# Side-chain changes in an antibody Fv modelled against a Listeria helix-turn-helix protein

A lysine projecting from a helix, its positive charge close to an exposed valine and leucine, distinguished the site studied here. The target was a helix-turn-helix domain-containing protein from Listeria, possibly represented by a single domain, and the binder was an antibody Fv. All structures and binding outcomes below were predicted by computation; none was measured.

Target sequence: MTKRKIDIKLNELLYKKNMSLTKLSVLTGIEIARLSELANNKKKSIYLEHICKIAEVLEIEDIQDFFQLERDEQLNYKEKKKQNYDDK

Starting Fv: VH: QVQLQQPGAELVKPGASVKMSCKASGYTFTNYFLTWVKQRPGQGLEWIGDIVPIRGISNYNEKFKSKATLTVDTSSSTAYMQLRSLTSEDSAVYYCARDLIGVDDDGDDSGYWGQGTSVTVSS VL: DIVLTQSPVSLAVSLGQRATISCRASESINYDGDSRMYWYQQKPGQAPKLLIYRASNLASGIPARFSGSGSRTDFTLTIHPVEADDVATYYCQQERGLISTFGGGTKLEIK

Heavy- and light-chain residues carry the prefixes H: and L:, target residues carry none, and numbering is sequential along each chain. In the starting model, the lysine, Lys23, formed salt bridges with H:Asp99 and L:Glu95, while H:Phe33 lay against it and the nearby Val26 and Leu27. Each mutant was compared with the parent sequence, meaning the best design up to that point.

## H:I54Y/H:L100E

H:I54Y/H:L100E was predicted to make the Fv less sticky toward the target. H:Ile54 in CDR-H2 had rested on Leu27, and H:Leu100 in CDR-H3 had grazed Lys17 and Asn18. The mutant yielded no reliable bound structure, so the effects of the bulkier ring and the added charge could not be separated.

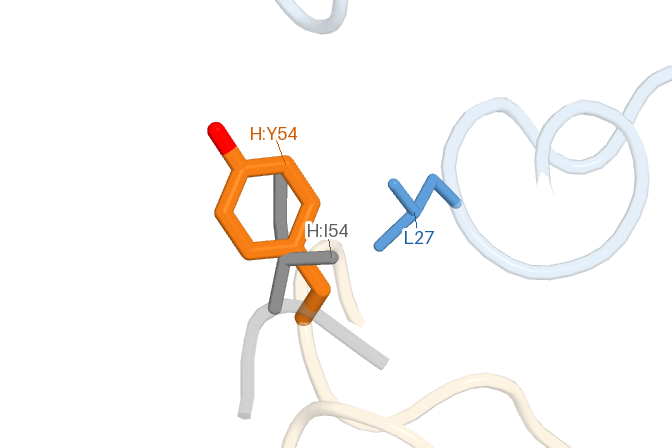
H:I54Y beside Leu27, with the old side chain gray, the new one orange and target residues blue, as in all close-ups. Only one of the repeated predictions is pictured each time, with dashes for its possible hydrogen bonds; a bond that most other predictions lack is treated as absent in the text.

## L:D32E/L:R54T

In the computational screen, L:D32E/L:R54T was predicted to weaken binding. L:Asp32 in CDR-L1 had only brushed Leu21, whereas L:Arg54 in CDR-L2 had hydrogen-bonded to the Tyr15 backbone and packed against Tyr15 and Asn18. The mutant could not be placed with confidence; the arginine, having more to lose, was the likelier cause.

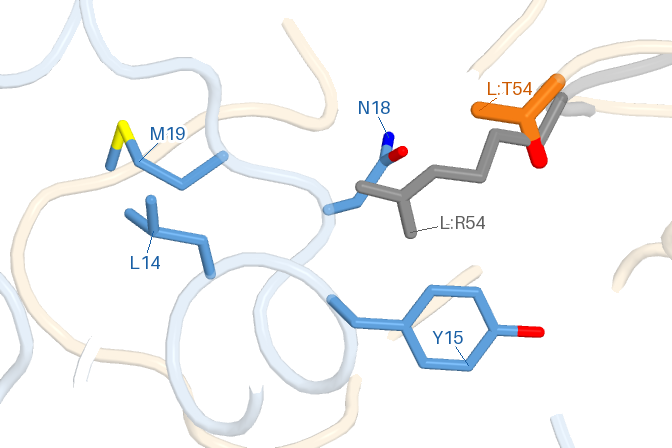
L:R54T from the double mutant, overlaid on the parent pose near Leu14, Tyr15, Asn18 and Met19.

## L:R54T

Modelled alone, L:R54T appeared to impair binding, again leaving no dependable complex. This change was therefore sufficient for a predicted loss without L:D32E. A short, branched threonine probably could not reach the Tyr15 backbone or cover the surface that arginine had.

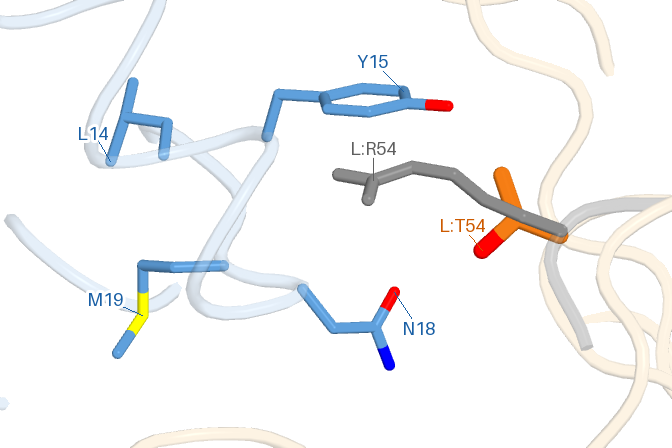
L:R54T alone, overlaid on the parent pose near Leu14, Tyr15, Asn18 and Met19.

## L:D34L

L:D34L rendered the Fv stickier in the prediction. The CDR-L1 aspartate had made no lasting contact, but leucine packed against Tyr15, plausibly because an aromatic ring suits a nonpolar neighbour better than a carboxylate. Elsewhere, L:Arg54 gained a hydrogen bond to Tyr15 and H:Asp105 a salt bridge to Lys17, while L:Arg36 lost its bond to the Asn18 backbone. This mutant became the parent sequence.

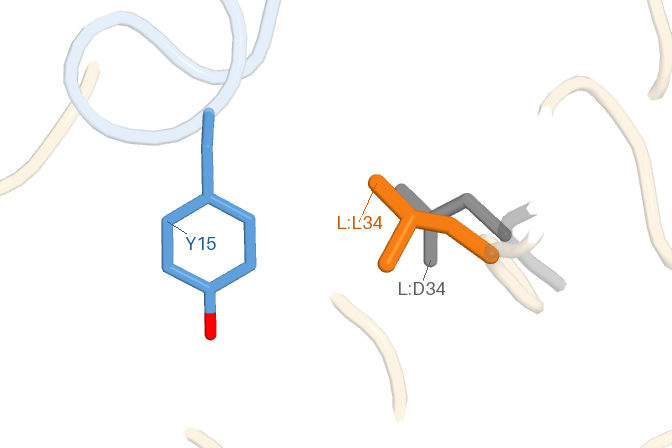
L:D34L beside Tyr15.

## H:G102F/H:D105S

The CDR-H3 pair H:G102F/H:D105S was predicted to strengthen binding. H:Phe102 preserved the glycine's backbone-to-backbone hydrogen bond with Lys17, added further backbone bonding to that residue, and laid its ring against Lys17 and Asn18. H:Ser105 gave up the aspartate's salt bridge to Lys17. The new packing may have outweighed that loss, although neither change was tested alone. Both were carried forward.

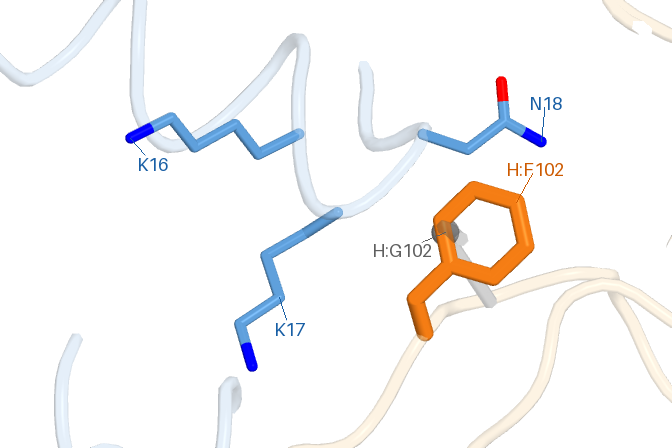
H:G102F beside Lys16, Lys17 and Asn18.

## L:R54K

L:R54K appeared to impair binding in the model. Lysine kept the positive charge and the bond to the Tyr15 backbone, but it no longer packed on Tyr15, and it merely rested against Asn18 where arginine had formed a hydrogen bond. Charge alone thus seemed insufficient; arginine's flat guanidinium group can both lie against a ring and donate hydrogen bonds in several directions.

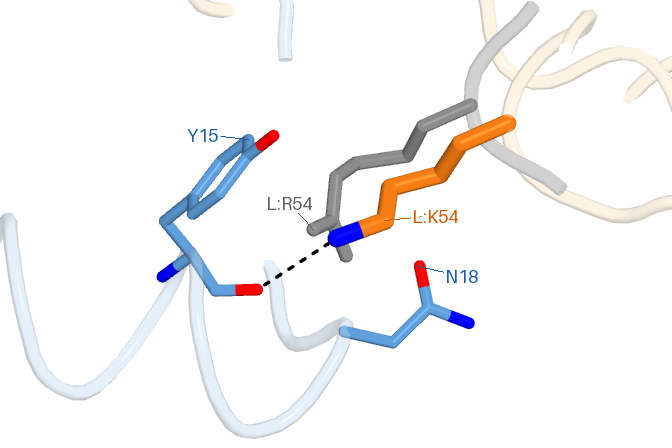
L:R54K beside Tyr15 and Asn18.

## L:R36V

L:R36V left the Fv far less sticky by prediction. This CDR-L1 arginine had packed against Ser20, whereas valine made no sustained contact. H:Asn31 also lost its hydrogen bond to Glu59, and L:Tyr31 its packing on Thr22. The local loss hardly explained so large an effect, and the arginine may have helped position the surrounding loops.

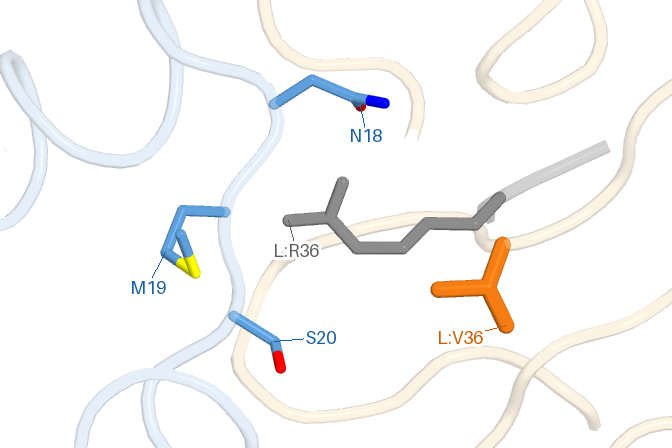
L:R36V near Asn18, Met19 and Ser20.

## L:D32N

The screen predicted essentially unchanged binding for L:D32N. In the parent sequence, the aspartate now hydrogen-bonded to the Leu21 backbone, while its neutral counterpart only skimmed Leu21 and Tyr85. H:Arg55 meanwhile gained packing on Leu27. Neither the charge nor the bond seemed essential, and the change was not retained.

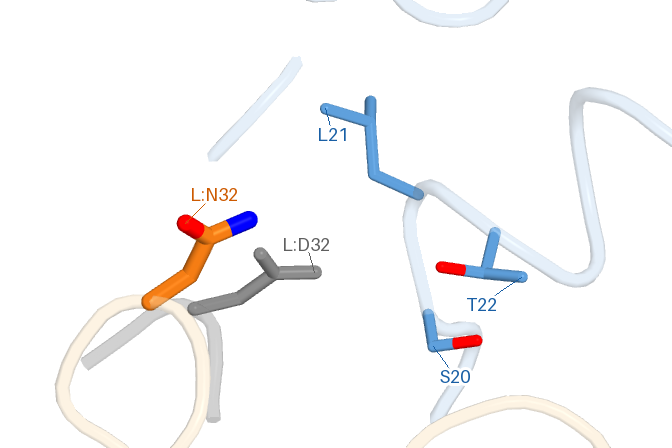
L:D32N near Ser20, Leu21 and Thr22.

## H:F33D/H:V103F

When H:F33D/H:V103F was modelled, it appeared to impair binding severely, and no credible pose emerged. H:Phe33 in CDR-H1 had covered Lys23, Val26 and Leu27, whereas H:Val103 in CDR-H3 had scarcely met Lys17 and Glu59. Putting a small, charged group on a largely nonpolar patch was the more obvious liability, but crowding by the new phenylalanine could not be excluded.

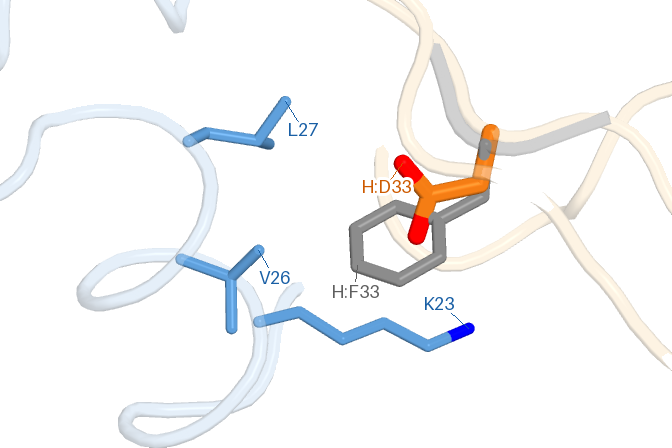
H:F33D overlaid on the parent pose at Lys23, Val26 and Leu27.

## H:I101T/H:V103S

H:I101T/H:V103S made for a stickier Fv in the prediction. H:Thr101 kept the isoleucine's packing on Met19 and added Lys17, while H:Ser103 remained as marginal to Lys17 and Glu59 as valine had been. H:Tyr32 also gained a hydrogen bond to Glu59. Smaller, polar side chains may have let CDR-H3 settle against this charged surface, though the credit could not be divided. Both entered the parent sequence.

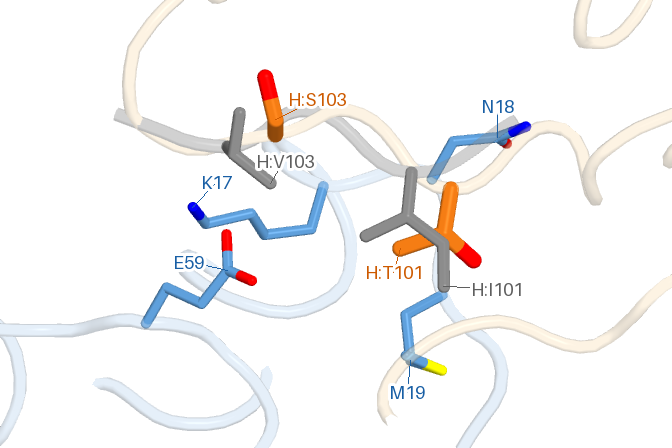
H:I101T/H:V103S near Lys17, Asn18, Met19 and Glu59.

## H:Y32R/H:L100G

Weaker binding was predicted for H:Y32R/H:L100G. In CDR-H1, the tyrosine's hydrogen bond to Glu59 disappeared, and arginine found no stable partner despite its complementary charge. H:Gly100 kept the backbone hydrogen bond that leucine had made to Asn18. Either the lost tyrosine bond or a more flexible CDR-H3 could have been responsible.

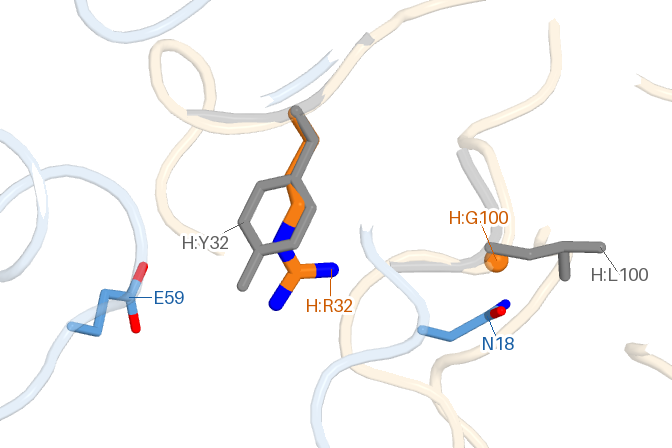
H:Y32R/H:L100G with Asn18 and Glu59.

## L:G33S/L:R54N

In the model, L:G33S/L:R54N appeared to impair binding. Neither glycine nor serine at L:33 engaged the target steadily. L:Asn54 still hydrogen-bonded to Asn18 but lost the arginine's bonds and packing with Tyr15, and L:Tyr38 let go of Asn18 as L:Arg36 bonded to it. The result was consistent with a need for reach at L:54, although the serine might have contributed.

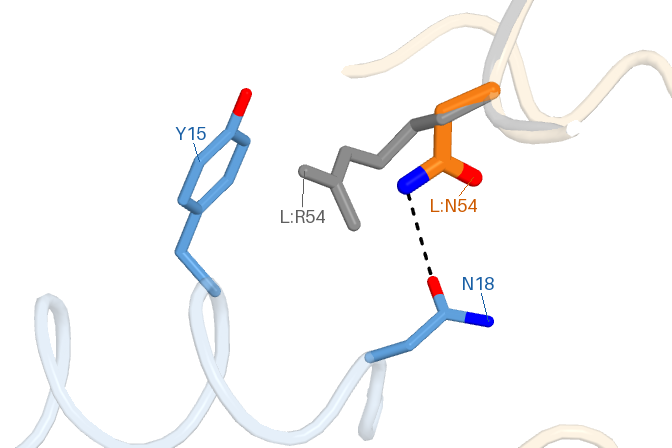
L:R54N beside Tyr15 and Asn18.

## H:Y32N/L:L34V

H:Y32N/L:L34V lowered the Fv's predicted stickiness. L:Val34 still packed on Tyr15, but H:Asn32 did not reproduce the tyrosine's bond to Glu59, and H:Asn31 lost its own. New light-chain contacts with Asn18, Ser20 and Leu21 apparently did not compensate. Both replacements of H:Tyr32 had thus accompanied a predicted loss, though neither was isolated, and valine may also have covered Tyr15 less well.

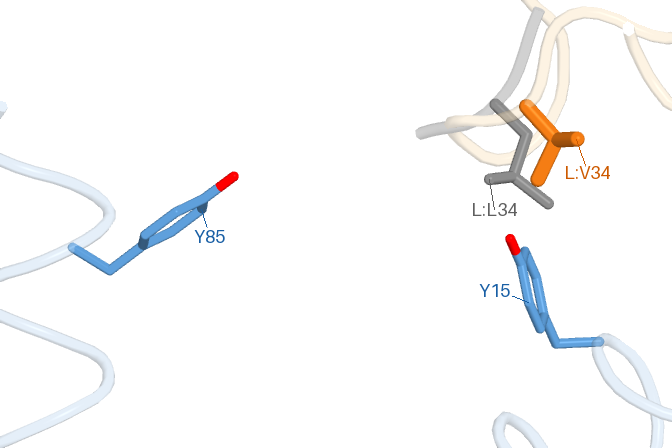
L:L34V with Tyr15 and Tyr85.

## H:T28R/L:Y38P

H:T28R/L:Y38P was predicted to leave binding about the same. In CDR-H1, H:Arg28 exchanged the threonine's hydrogen bond to Glu59 for packing on that residue and a salt bridge to Glu61. In CDR-L1, proline removed the tyrosine's bond to Asn18. A gain may have cancelled a loss, or both may have been minor; the pair was not kept.

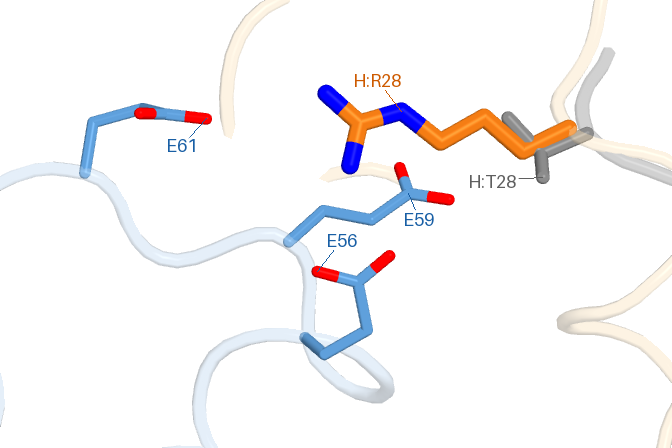
H:T28R near Glu56, Glu59 and Glu61.

## L:E95D

The modelled CDR-L3 change L:E95D appeared to leave binding unaffected. Aspartate, although shorter, maintained the salt bridge to Lys23, presumably because the flexible lysine could meet either carboxylate. Added contacts with Met19 and Ser20 from CDR-L1 brought no evident benefit, and the parent sequence kept glutamate.

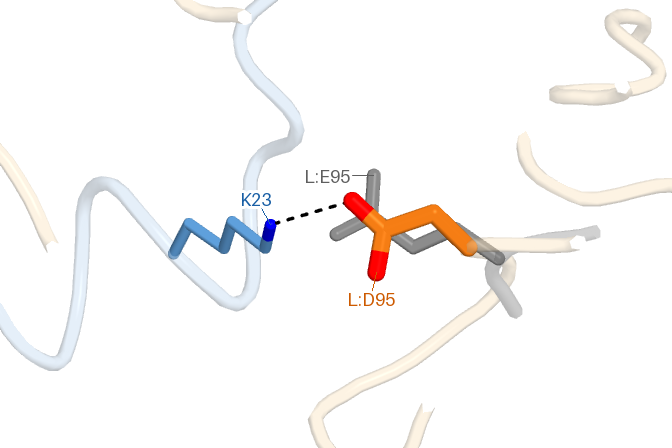
L:E95D beside Lys23.

## L:N57T/L:G97D

With L:N57T/L:G97D, the Fv was predicted to be neither more nor less sticky. L:57 in CDR-L2 had no persistent target contact with either side chain. In CDR-L3, glycine had just grazed Lys23, and aspartate hydrogen-bonded to Thr22, but L:Arg54 lost its bond to Asn18. This exchange may have been an even one, and neither change was adopted.

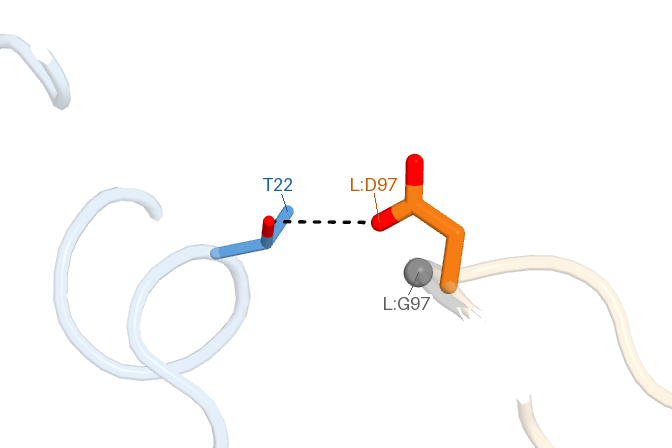
L:G97D beside Thr22.

## H:V52M

The screen predicted that H:V52M would weaken binding greatly. This CDR-H2 valine had packed against Val26 and Leu27, and with methionine no trustworthy complex was obtained. Since both side chains are hydrophobic, shape was the probable difficulty: the longer methionine may not have fitted where a compact, branched residue did.

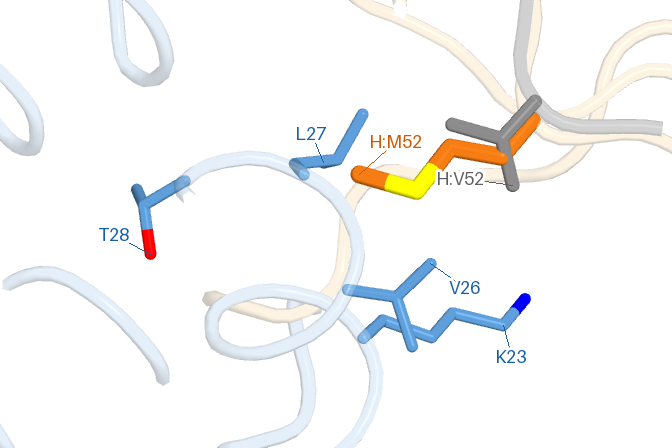
H:V52M overlaid on the parent pose near Lys23, Val26, Leu27 and Thr28.

## L:Y31R/L:R54H

L:Y31R/L:R54H appeared to impair binding when modelled. L:Tyr31 in CDR-L1 had both hydrogen-bonded to and packed against Thr22, which arginine hardly reached. L:His54 packed on Tyr15 and Asn18 and bonded to Asn18, but lost the hydrogen bonds to Tyr15. A new bond from L:Asn57 to Tyr15 did not rescue the mutant, and either change could have been costly.

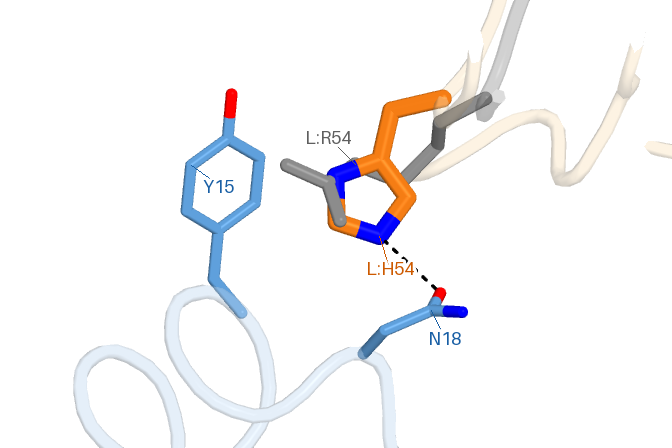
L:R54H beside Tyr15 and Asn18.

## The resulting design

The best design overall combined L:D34L, H:G102F/H:D105S and H:I101T/H:V103S. It was predicted to bind far better than the starting Fv, although its interface was modelled with only moderate confidence.

Final Fv: VH: QVQLQQPGAELVKPGASVKMSCKASGYTFTNYFLTWVKQRPGQGLEWIGDIVPIRGISNYNEKFKSKATLTVDTSSSTAYMQLRSLTSEDSAVYYCARDLTFSDSDGDDSGYWGQGTSVTVSS VL: DIVLTQSPVSLAVSLGQRATISCRASESINYDGLSRMYWYQQKPGQAPKLLIYRASNLASGIPARFSGSGSRTDFTLTIHPVEADDVATYYCQQERGLISTFGGGTKLEIK

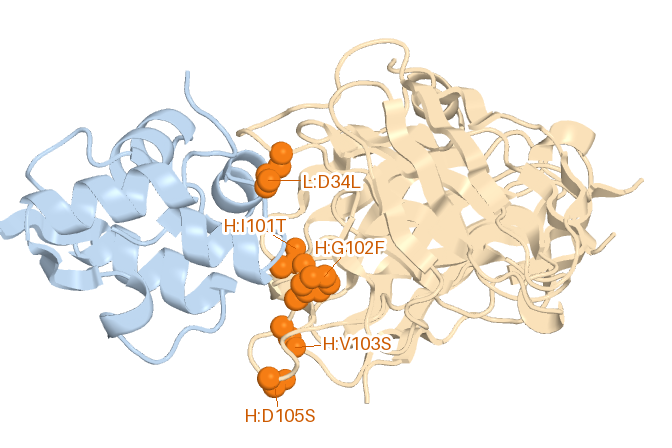
The final complex, with the target pale blue, the Fv pale orange and side chains differing from the start as orange spheres.

## What the predictions favored at this site

Around Tyr15 and Asn18, the predictions favored leucine over aspartate at L:34 and a long hydrogen-bond donor at L:54, where no mutant replacing arginine matched its parent. They also favored keeping L:Arg36, even though it had no steady contact in the final model. Along Lys17 to Met19, the preferred CDR-H3 combined backbone hydrogen bonds with an aromatic ring at H:102 and small polar residues at H:101, H:103 and H:105, although these were only tested in pairs.

Lys23 was paired with carboxylates at H:99 and L:95, the latter tolerating either length. The neighbouring Val26 and Leu27 suited close nonpolar packing, from a compact valine at H:52 and probably from the ring at H:33. With less certainty, the predictions favored tyrosines at H:32 and L:31 as partners for Glu59 and Thr22.

The changes to avoid were replacing L:Arg54, shortening L:Arg36 to valine, lengthening H:Val52 and, probably, placing a charge on the nonpolar patch. An added salt bridge or hydrogen bond did not ensure stronger predicted binding, whereas every accepted mutant added packing against Tyr15 or the Lys17 to Met19 segment.